The target is the bacterial osmotically inducible protein OsmC.

Target sequence: MVEIDIRYEGGLHTGARHGPSAATLETDAPRDNEGRGEAFSPTDLLATALGSCMLTVMGIVARRHEWPLEGATAHVEKHMVADPVRRVGRLVVRFEMPSGISEEARKVLERTAHTCPVKESLHPDTRVETTFHWSS

Starting nanobody (VHH) sequence: EVQLVESGGGLVQAGGSLRLSCAASGFTYSVLEMGWYRQAPGKQRVVVASIFAGGFTYYANSVKGRFTISRDNAKNTVYLQMNSLKPEDTAVYYCAREELPDFFSYESWGQGTQVTVSS

Co-folded model of the target and the binder:
């Protein structure tokens, strides 16, 4: 169980504190939703969580198998839909993957990314699309 | 606390077969990976075979075609079918289970079961 304290600070801005670590983050509504647009929006955090979650589960597997995953990156695009309700409709994740990982290990890591808990927590109609570029 | 209990080890002649079982008891989360590792005397523990949440598998090159990992989710049990055993397969075999609860990974290991393959 993890506790997170979130405070509305006005101007469609929030501050949050992670109980276990005391780490903080802030959100703004986007400018096209009358926000400041100076920080991640709440749905930007959802998109970020997906990319981070996929890298993290791949990292756990890679560490256990001693596959050299350090330096891997993810680029995430968030696409909203309005019908039938406003929600995140599609998340596109493009990974840049390091060298030194075998073809069999690459397949394991790509499949593992899709087992991450954040993906499993998304609305079932949210499309998650991944591409992987392996540098050899 | 999750406990893992391996069984099925023993002494077998080269070319023989053994089936290892690993039963999980206690409360469990969604599994990320379950696997078999082995440690020969004086050597580091190395992966033998893994089965992942989606059912896909991974095998060390030294055991491909001879070993098969499988699981029975209803029994919380993973199996390692070991065929065409060689003296080089002699080791303590450990079951491992990786679960991914909310904010951290949770790793469990069994106490190990000895497999001895005689010439």
């Amino acid at each position: 169980m993890v506790e997170i304290d979130i405070r509305y600070e006005g101007g469609l801005h929030t501050g949050a504190r992670h109980g276990p670590s005391a780490a903080t983050l802030e959100t703004d509504a986007p400018r096209d939703n009358e926000g400041r647009g100076e920080a991640f929006s709440p749905t930007d955090l959802l998109a970020t969580a997906l990319g981070s979650c996929m890298l993290t589960v791949m990292g756990i597997v890679a560490r256990r198998h001693e596959w050299p995953l350090e330096g891997a990156t993810a680029h995430v695009e968030k696409h909203m839909v309005a019908d039938p309700v406003r929600r995140v409709g599609r998340l596109v994740v493009r990974f840049e993957m390091p060298s030194g990982i075998s073809e069999e290990a690459r397949k394991v890591l790509e499949r593992t990314a899709h087992t991450c808990p954040v993906k499993e927590s998304l609305h079932p109609d949210t499309r998650v699309e991944t591409t992987f570029h392996w540098s050899s | 606390e999750v406990q893992l209990v391996e069984s099925g080890g023993g002494l077998v002649q080269a070319g023989g077969s053994l089936r290892l079982s690993c039963a999980a008891s206690g409360f469990t989360y969604s599994v990320l990976e379950m696997g078999w590792y082995r440690q020969a005397p004086g050597k580091q523990r190395v992966v033998v075979a893994s089965i992942f949440a989606g059912g896909f598998t991974y095998y060390a090159n030294s055991v491909k075609g001879r070993f098969t990992i499988s699981r029975d989710n209803a029994k919380n049990t993973v199996y390692l079918q070991m065929n065409s055993l060689k003296p080089e397969d002699t080791a303590v075999y450990y079951c491992a289970r990786e679960e991914l609860p909310d904010f951290f990974s949770y790793e469990s290991w069994g106490q190990g079961t000895q497999v001895t393959v005689s010439s």

All structures and binding outcomes described here are computed, and none has been measured.

The first design combines L32I, F56V and D102R, and the model suggests that they leave affinity for the target far lower than before. In the starting binder, Leu32 in CDR1 rests on target Ile60 and Val61, Phe56 in CDR2 lies against target Val108 and Arg111, and Asp102 in CDR3 only grazes target Val2. The variant cannot be placed reliably, and the loss cannot be assigned to any one mutation. The starting nanobody remains the parent sequence.

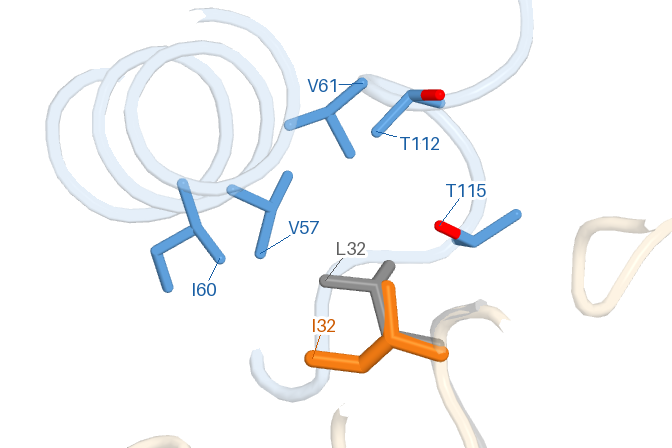
L32I is overlaid on the parent's pose near target Val57, Ile60 and Val61, with the old side chain in gray, the new one in orange and target residues in blue. Each close-up shows one of several predicted models, with close polar atoms joined by dashes; only those that persist from model to model count as bonds in the text.

Relative to the parent sequence, a design with D102Y is predicted to bind worse. Binder Asp102 makes only marginal contact with Val2 at the target's N-terminus, and the tyrosine variant has no dependable bound structure. A small acid becomes a large aromatic residue, but the contacts do not explain why that matters. Asp102 stays.

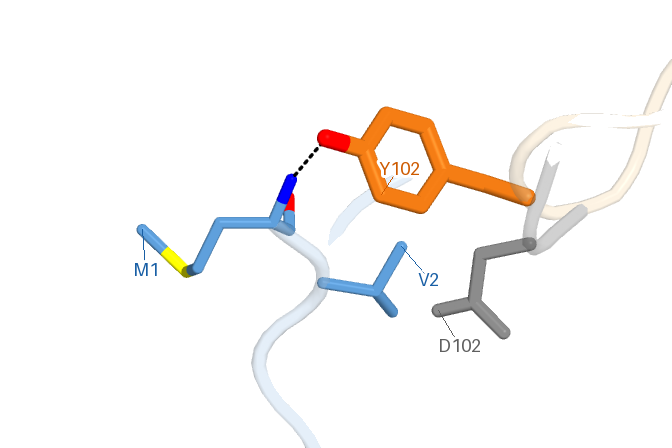
D102Y is shown beside target Met1 and Val2.

Where S50E, F52I and E98D are made together, the binder's predicted affinity drops sharply. In the parent's CDR2, Ser50 brushes target His65 and Phe52 covers target Val61 and Val108. In CDR3, Glu98 lies against target Ile60 and Arg64 and forms a salt bridge with the arginine. No convincing complex emerges for the variant. Crowding from the new glutamate, loss of the aromatic ring or the shorter acid could each contribute, and the set is discarded.

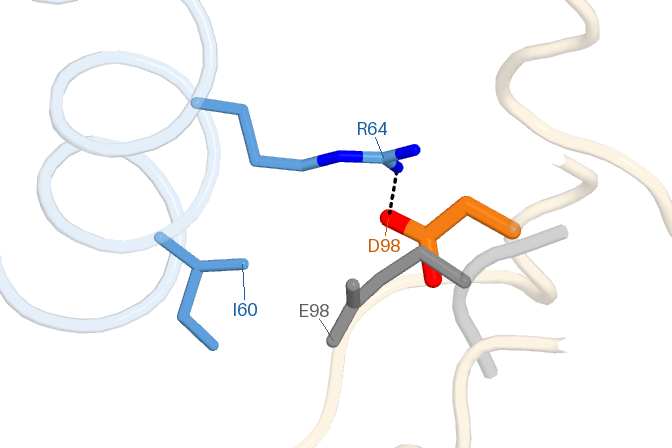
E98D is shown with target Ile60 and Arg64.

Should the binder carry L32V, S105P and E107D, its affinity is expected to fall steeply. Valine shortens the CDR1 side chain that meets target Ile60 and Val61. In CDR3, proline restricts the backbone where Ser105 skims target Ile60 and Arg63, and aspartate shortens an acid that pairs with target Arg64. The variant's placement is too uncertain to show which contacts survive, and the parent sequence is unchanged.

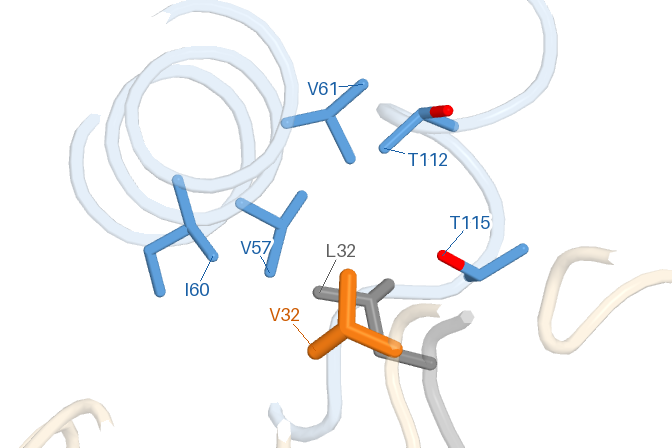
L32V is shown among target Val57, Ile60, Val61, Thr112 and Thr115.

The model suggests that F56V alone leaves affinity much lower than before. The ring of binder Phe56 lies across Val108 and Arg111 on a target helix, whereas the valine variant finds no reliable binding position. Valine is still hydrophobic, so what it lacks is probably the reach and flat surface of the ring. This mutation could be enough to account for the first design's loss, and Phe56 is kept.

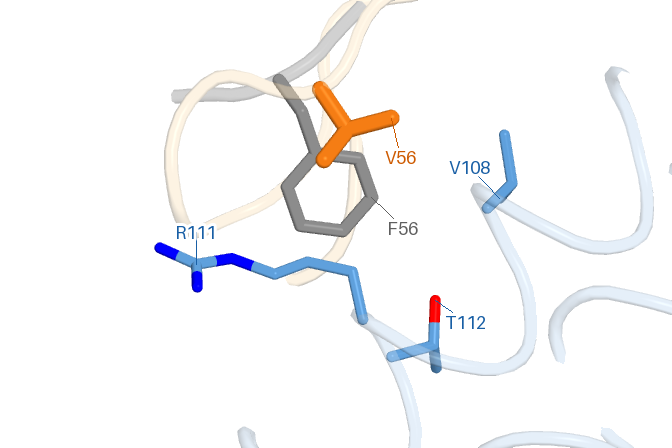
F56V is shown with target Val108, Arg111 and Thr112.

Compared with the parent sequence, the F52E design is expected to bind far more weakly. Binder Phe52 spans target Val61 and Val108, which lie on separate helical stretches. The glutamate's contacts cannot be assigned with confidence, but a carboxylate is costly to remove from water and valine side chains offer it no polar partner. That mismatch is a likely cause, and Phe52 is retained.

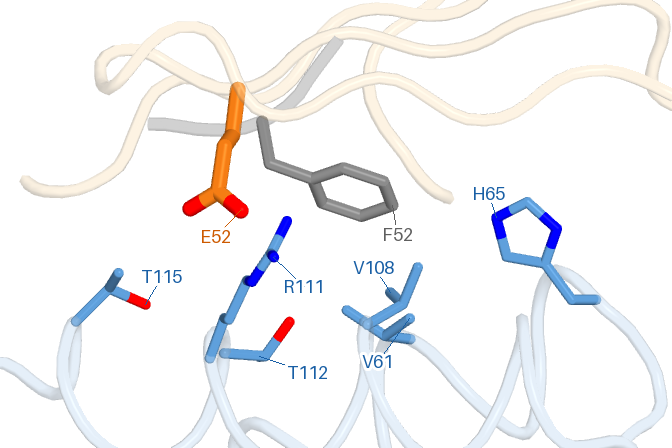
F52E is overlaid on the parent's pose near target Val61, His65 and Val108.

Where D102L is made, modelled affinity falls a long way. The slight contact between binder Asp102 and target Val2 cannot account for this, and the variant gives no trustworthy complex to inspect. Since both leucine and tyrosine do worse here, the aspartate may help through its charge or by shaping the CDR3 loop. The mutation is dropped.

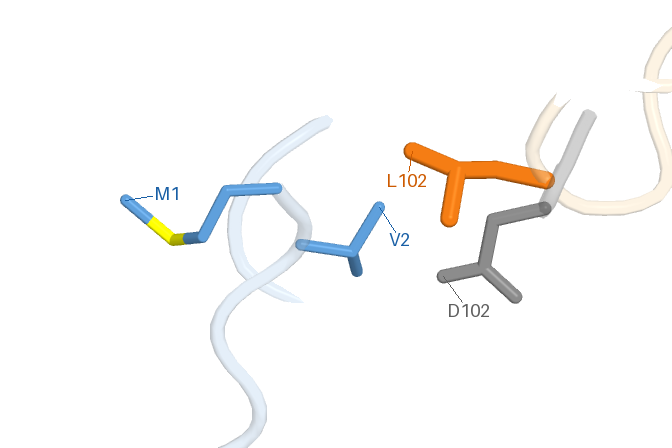
D102L is shown beside target Met1 and Val2.

Should the binder carry F52L, F56Q and A96Q, its affinity is predicted to fall heavily. This design removes both of the CDR2 phenylalanine rings that meet target Val108, and it enlarges CDR3 Ala96, which scarcely reaches target Arg64. Its bound position is unresolved. The result agrees with the single mutations at binder positions 52 and 56, although it says nothing separate about position 96. The parent sequence stands.

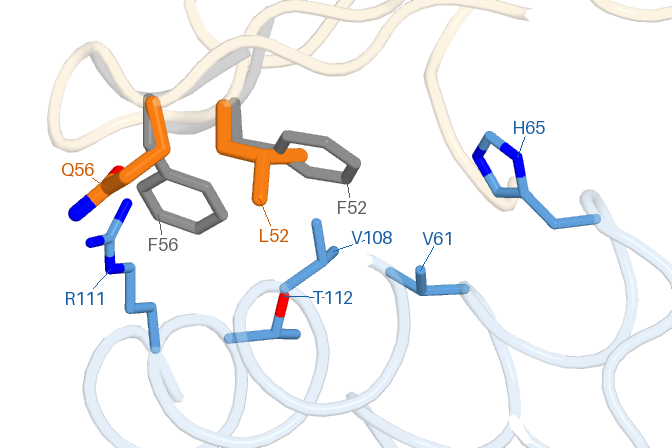
F52L and F56Q are overlaid on the parent's pose near target Val61, His65, Val108, Arg111 and Thr112.

The model suggests that S30Y, L32I and E98D together leave affinity higher than before. Ser30 in CDR1 has no consistent partner, while Tyr30 hydrogen bonds to the backbone of target Thr115 and rests against Thr115 and Pro117. Binder Ile32 keeps target Ile60 but gives up Val61, and binder Asp98 keeps target Ile60 and the Arg64 salt bridge while no longer packing along the arginine. Elsewhere, binder Glu33 loses its salt bridge to target Arg64, and binder Leu100 loses target Val57.

The tyrosine is a plausible source of the gain because it offers both a ring and a hydrogen-bonding hydroxyl, but this design does not isolate it. L32I and E98D each appeared in an earlier losing combination, which shows how little a group's result says about one member. All three mutations enter the parent sequence.

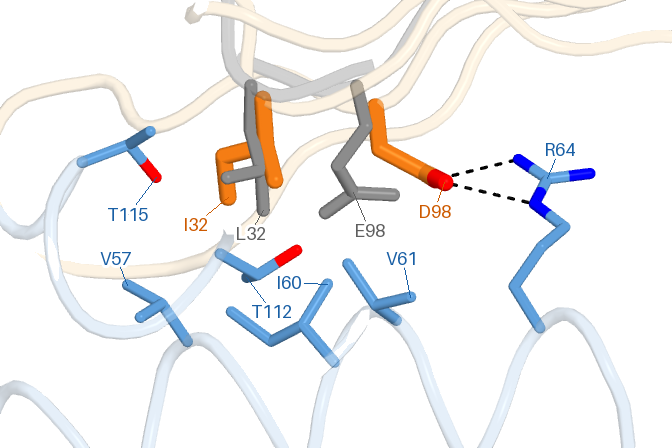
L32I and E98D are shown with target Val57, Ile60, Val61, Arg64, Thr112 and Thr115.

Relative to this new parent, the F56W design is predicted to bind less tightly. Binder Phe56 now touches target Val108, Arg111 and Thr112, whereas tryptophan keeps Arg111 and exchanges the others for Thr115. Binder Ala53 loses its own contact with target Thr115, although binder Asp98 gains packing against target Arg64. With valine apparently too small and tryptophan apparently too bulky to sit in the same place, the site seems to suit phenylalanine, which stays.

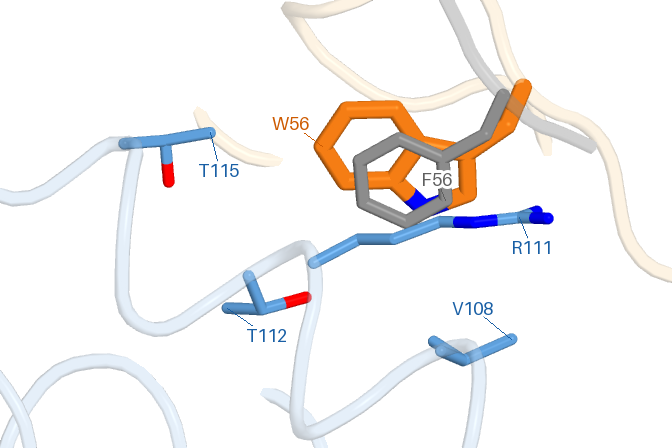
F56W is shown with target Val108, Arg111, Thr112 and Thr115.

Where E33R, F103A and E107D are made, computed affinity drops substantially. In the parent, Glu33 in CDR1 hydrogen bonds to target His65, Phe103 in CDR3 touches target Val2, and Glu107 forms a salt bridge with target Arg64. The variant has no well-defined binding mode. A new arginine close to target Arg64 could be repelled, though the other mutations may share the cost. None is carried forward.

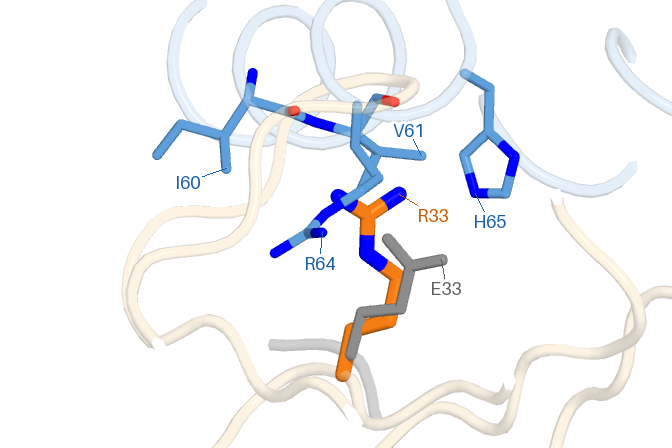
E33R is overlaid on the parent's pose near target Ile60, Val61, Arg64 and His65.

Should the binder carry M34D, its affinity is expected to rise. Neither methionine nor aspartate at this CDR1 position makes steady contact with the target, so the contacts do not explain the gain. An indirect effect on loop shape is possible. This position usually points into a nanobody's core, so the effect of a charge on folding deserves checking. M34D joins the parent sequence.

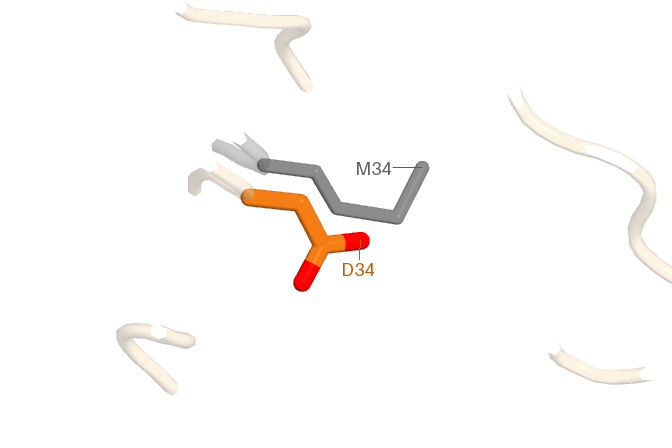
M34D is shown with no target residue close enough to draw.

The model suggests that S105Y leaves affinity about where it was. In the current parent, Ser105 in CDR3 touches target Ile60 and hydrogen bonds to target Arg63. Tyrosine keeps the Ile60 contact and loses the hydrogen bond, while binder Phe103 gains packing against target His18 and binder Glu107 against target Arg64. These changes may roughly cancel, and the parent keeps serine.

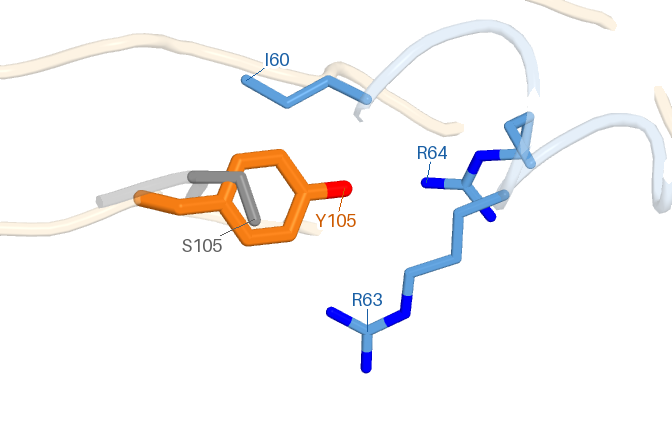
S105Y is shown with target Ile60, Arg63 and Arg64.

Relative to the parent sequence, a design with E107D alone is predicted to bind about the same. Either acid at this CDR3 position forms the salt bridge with target Arg64, which suggests that side-chain length matters little here. E107D therefore looks a less likely cause of the losses in the earlier combinations containing it, although those had different parents. Glu107 remains.

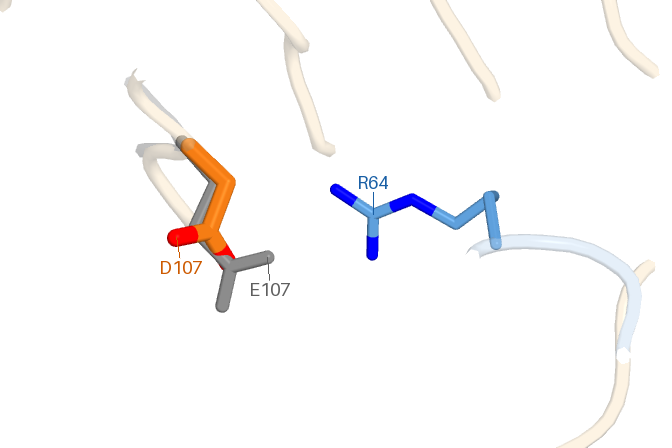
E107D is shown with target Arg64.

Where A53D is made, predicted affinity plunges. Ala53 in CDR2 sits against target Thr115, and aspartate keeps that contact while binder Phe103 gains one with target His18. No lost contact accounts for the result. A reasonable inference is that a carboxylate in a space suited to a methyl group sheds water without finding a compensating charge. Alanine is kept.

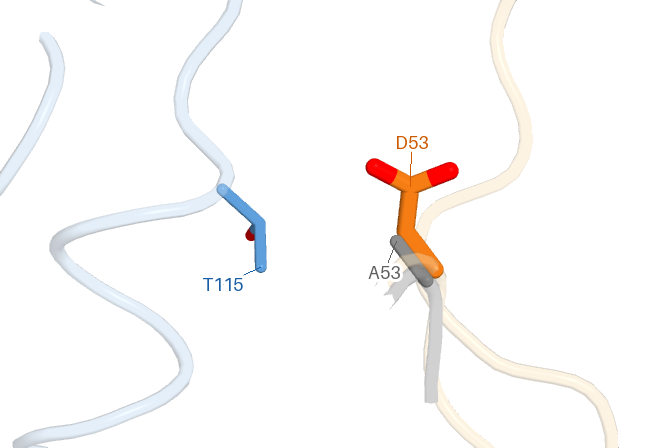
A53D is shown with target Thr115.

Should the binder carry L100F, its affinity is predicted to rise. Leu100 in CDR3 reaches only target Pro117, while phenylalanine keeps that contact and extends to target Cys53, Thr56 and Val57. The broader ring probably fills a largely nonpolar space between helices that leucine leaves partly open. L100F becomes part of the parent sequence.

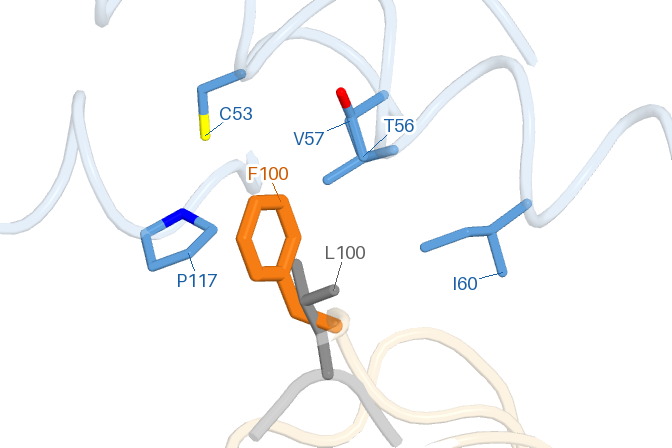
L100F is shown among target Cys53, Thr56, Val57, Ile60 and Pro117.

The model suggests that D98E, which restores the starting residue at this CDR3 position, leaves affinity lower than before. Glutamate keeps the contact with target Ile60 and the salt bridge to target Arg64, adds packing along that arginine, and is accompanied by the return of binder Glu33's salt bridge to it. However, binder Ile32 loses target Val57, binder Phe100 loses target Cys53, and binder Phe103 loses target Pro20. The longer acid seems to improve its own surroundings at the expense of packing elsewhere. In this background aspartate is favored, and it stays.

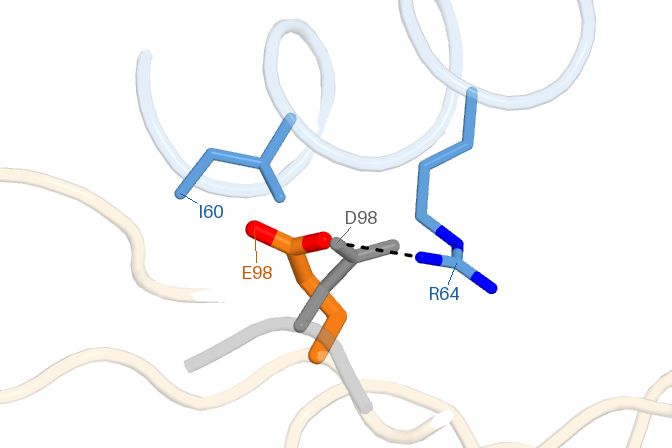
D98E is shown with target Ile60 and Arg64.

The best design overall carries S30Y, L32I, M34D, E98D and L100F. It is predicted to bind far better than the starting nanobody, and its modelled interface is moderately confident.

Final sequence: EVQLVESGGGLVQAGGSLRLSCAASGFTYYVIEDGWYRQAPGKQRVVVASIFAGGFTYYANSVKGRFTISRDNAKNTVYLQMNSLKPEDTAVYYCARDEFPDFFSYESWGQGTQVTVSS

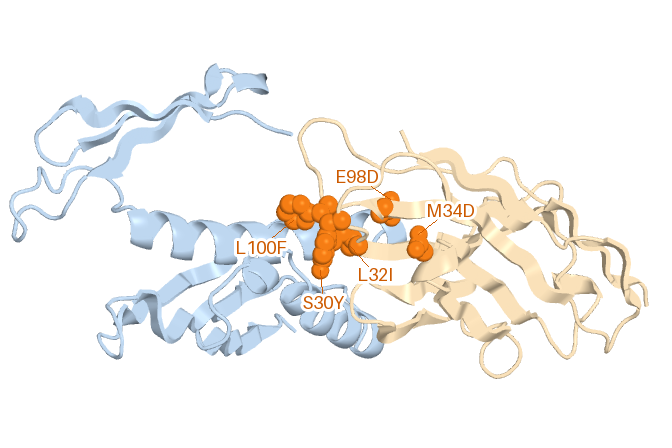
The whole final complex is shown with the target in pale blue, the binder in pale orange and the side chains that differ from the start as orange spheres.

The predictions favor a binder that lays aromatic rings across OsmC's helices. In CDR2, that means Phe52 on target Val61 and Val108, and Phe56 on target Val108, Arg111 and Thr112. In CDR3, it means Phe100 on target Cys53, Thr56, Val57 and Pro117. Binder Tyr30 at target Thr115 and Pro117, and binder Ile32 at target Val57, extend this surface, though their support comes only from a combined design.

Around target Arg64 the predictions favor acids, with the shorter aspartate at binder position 98 and either acid at 107, while binder Glu33 hydrogen bonds to neighboring target His65. Binder Tyr37 and Trp109 also meet target Arg64, binder Val47 and Tyr58 meet target His65, and binder Lys64 pairs with target Glu104, but these positions are untested. Aspartate is preferred at binder positions 34 and 102 for reasons the contacts do not reveal.

The binder changes that the predictions advise against are an acid at 52 or 53, a smaller or larger replacement for Phe56, a longer acid at 98 and a bulky hydrophobic residue at 102. With less certainty, they also argue against a positive charge at 33.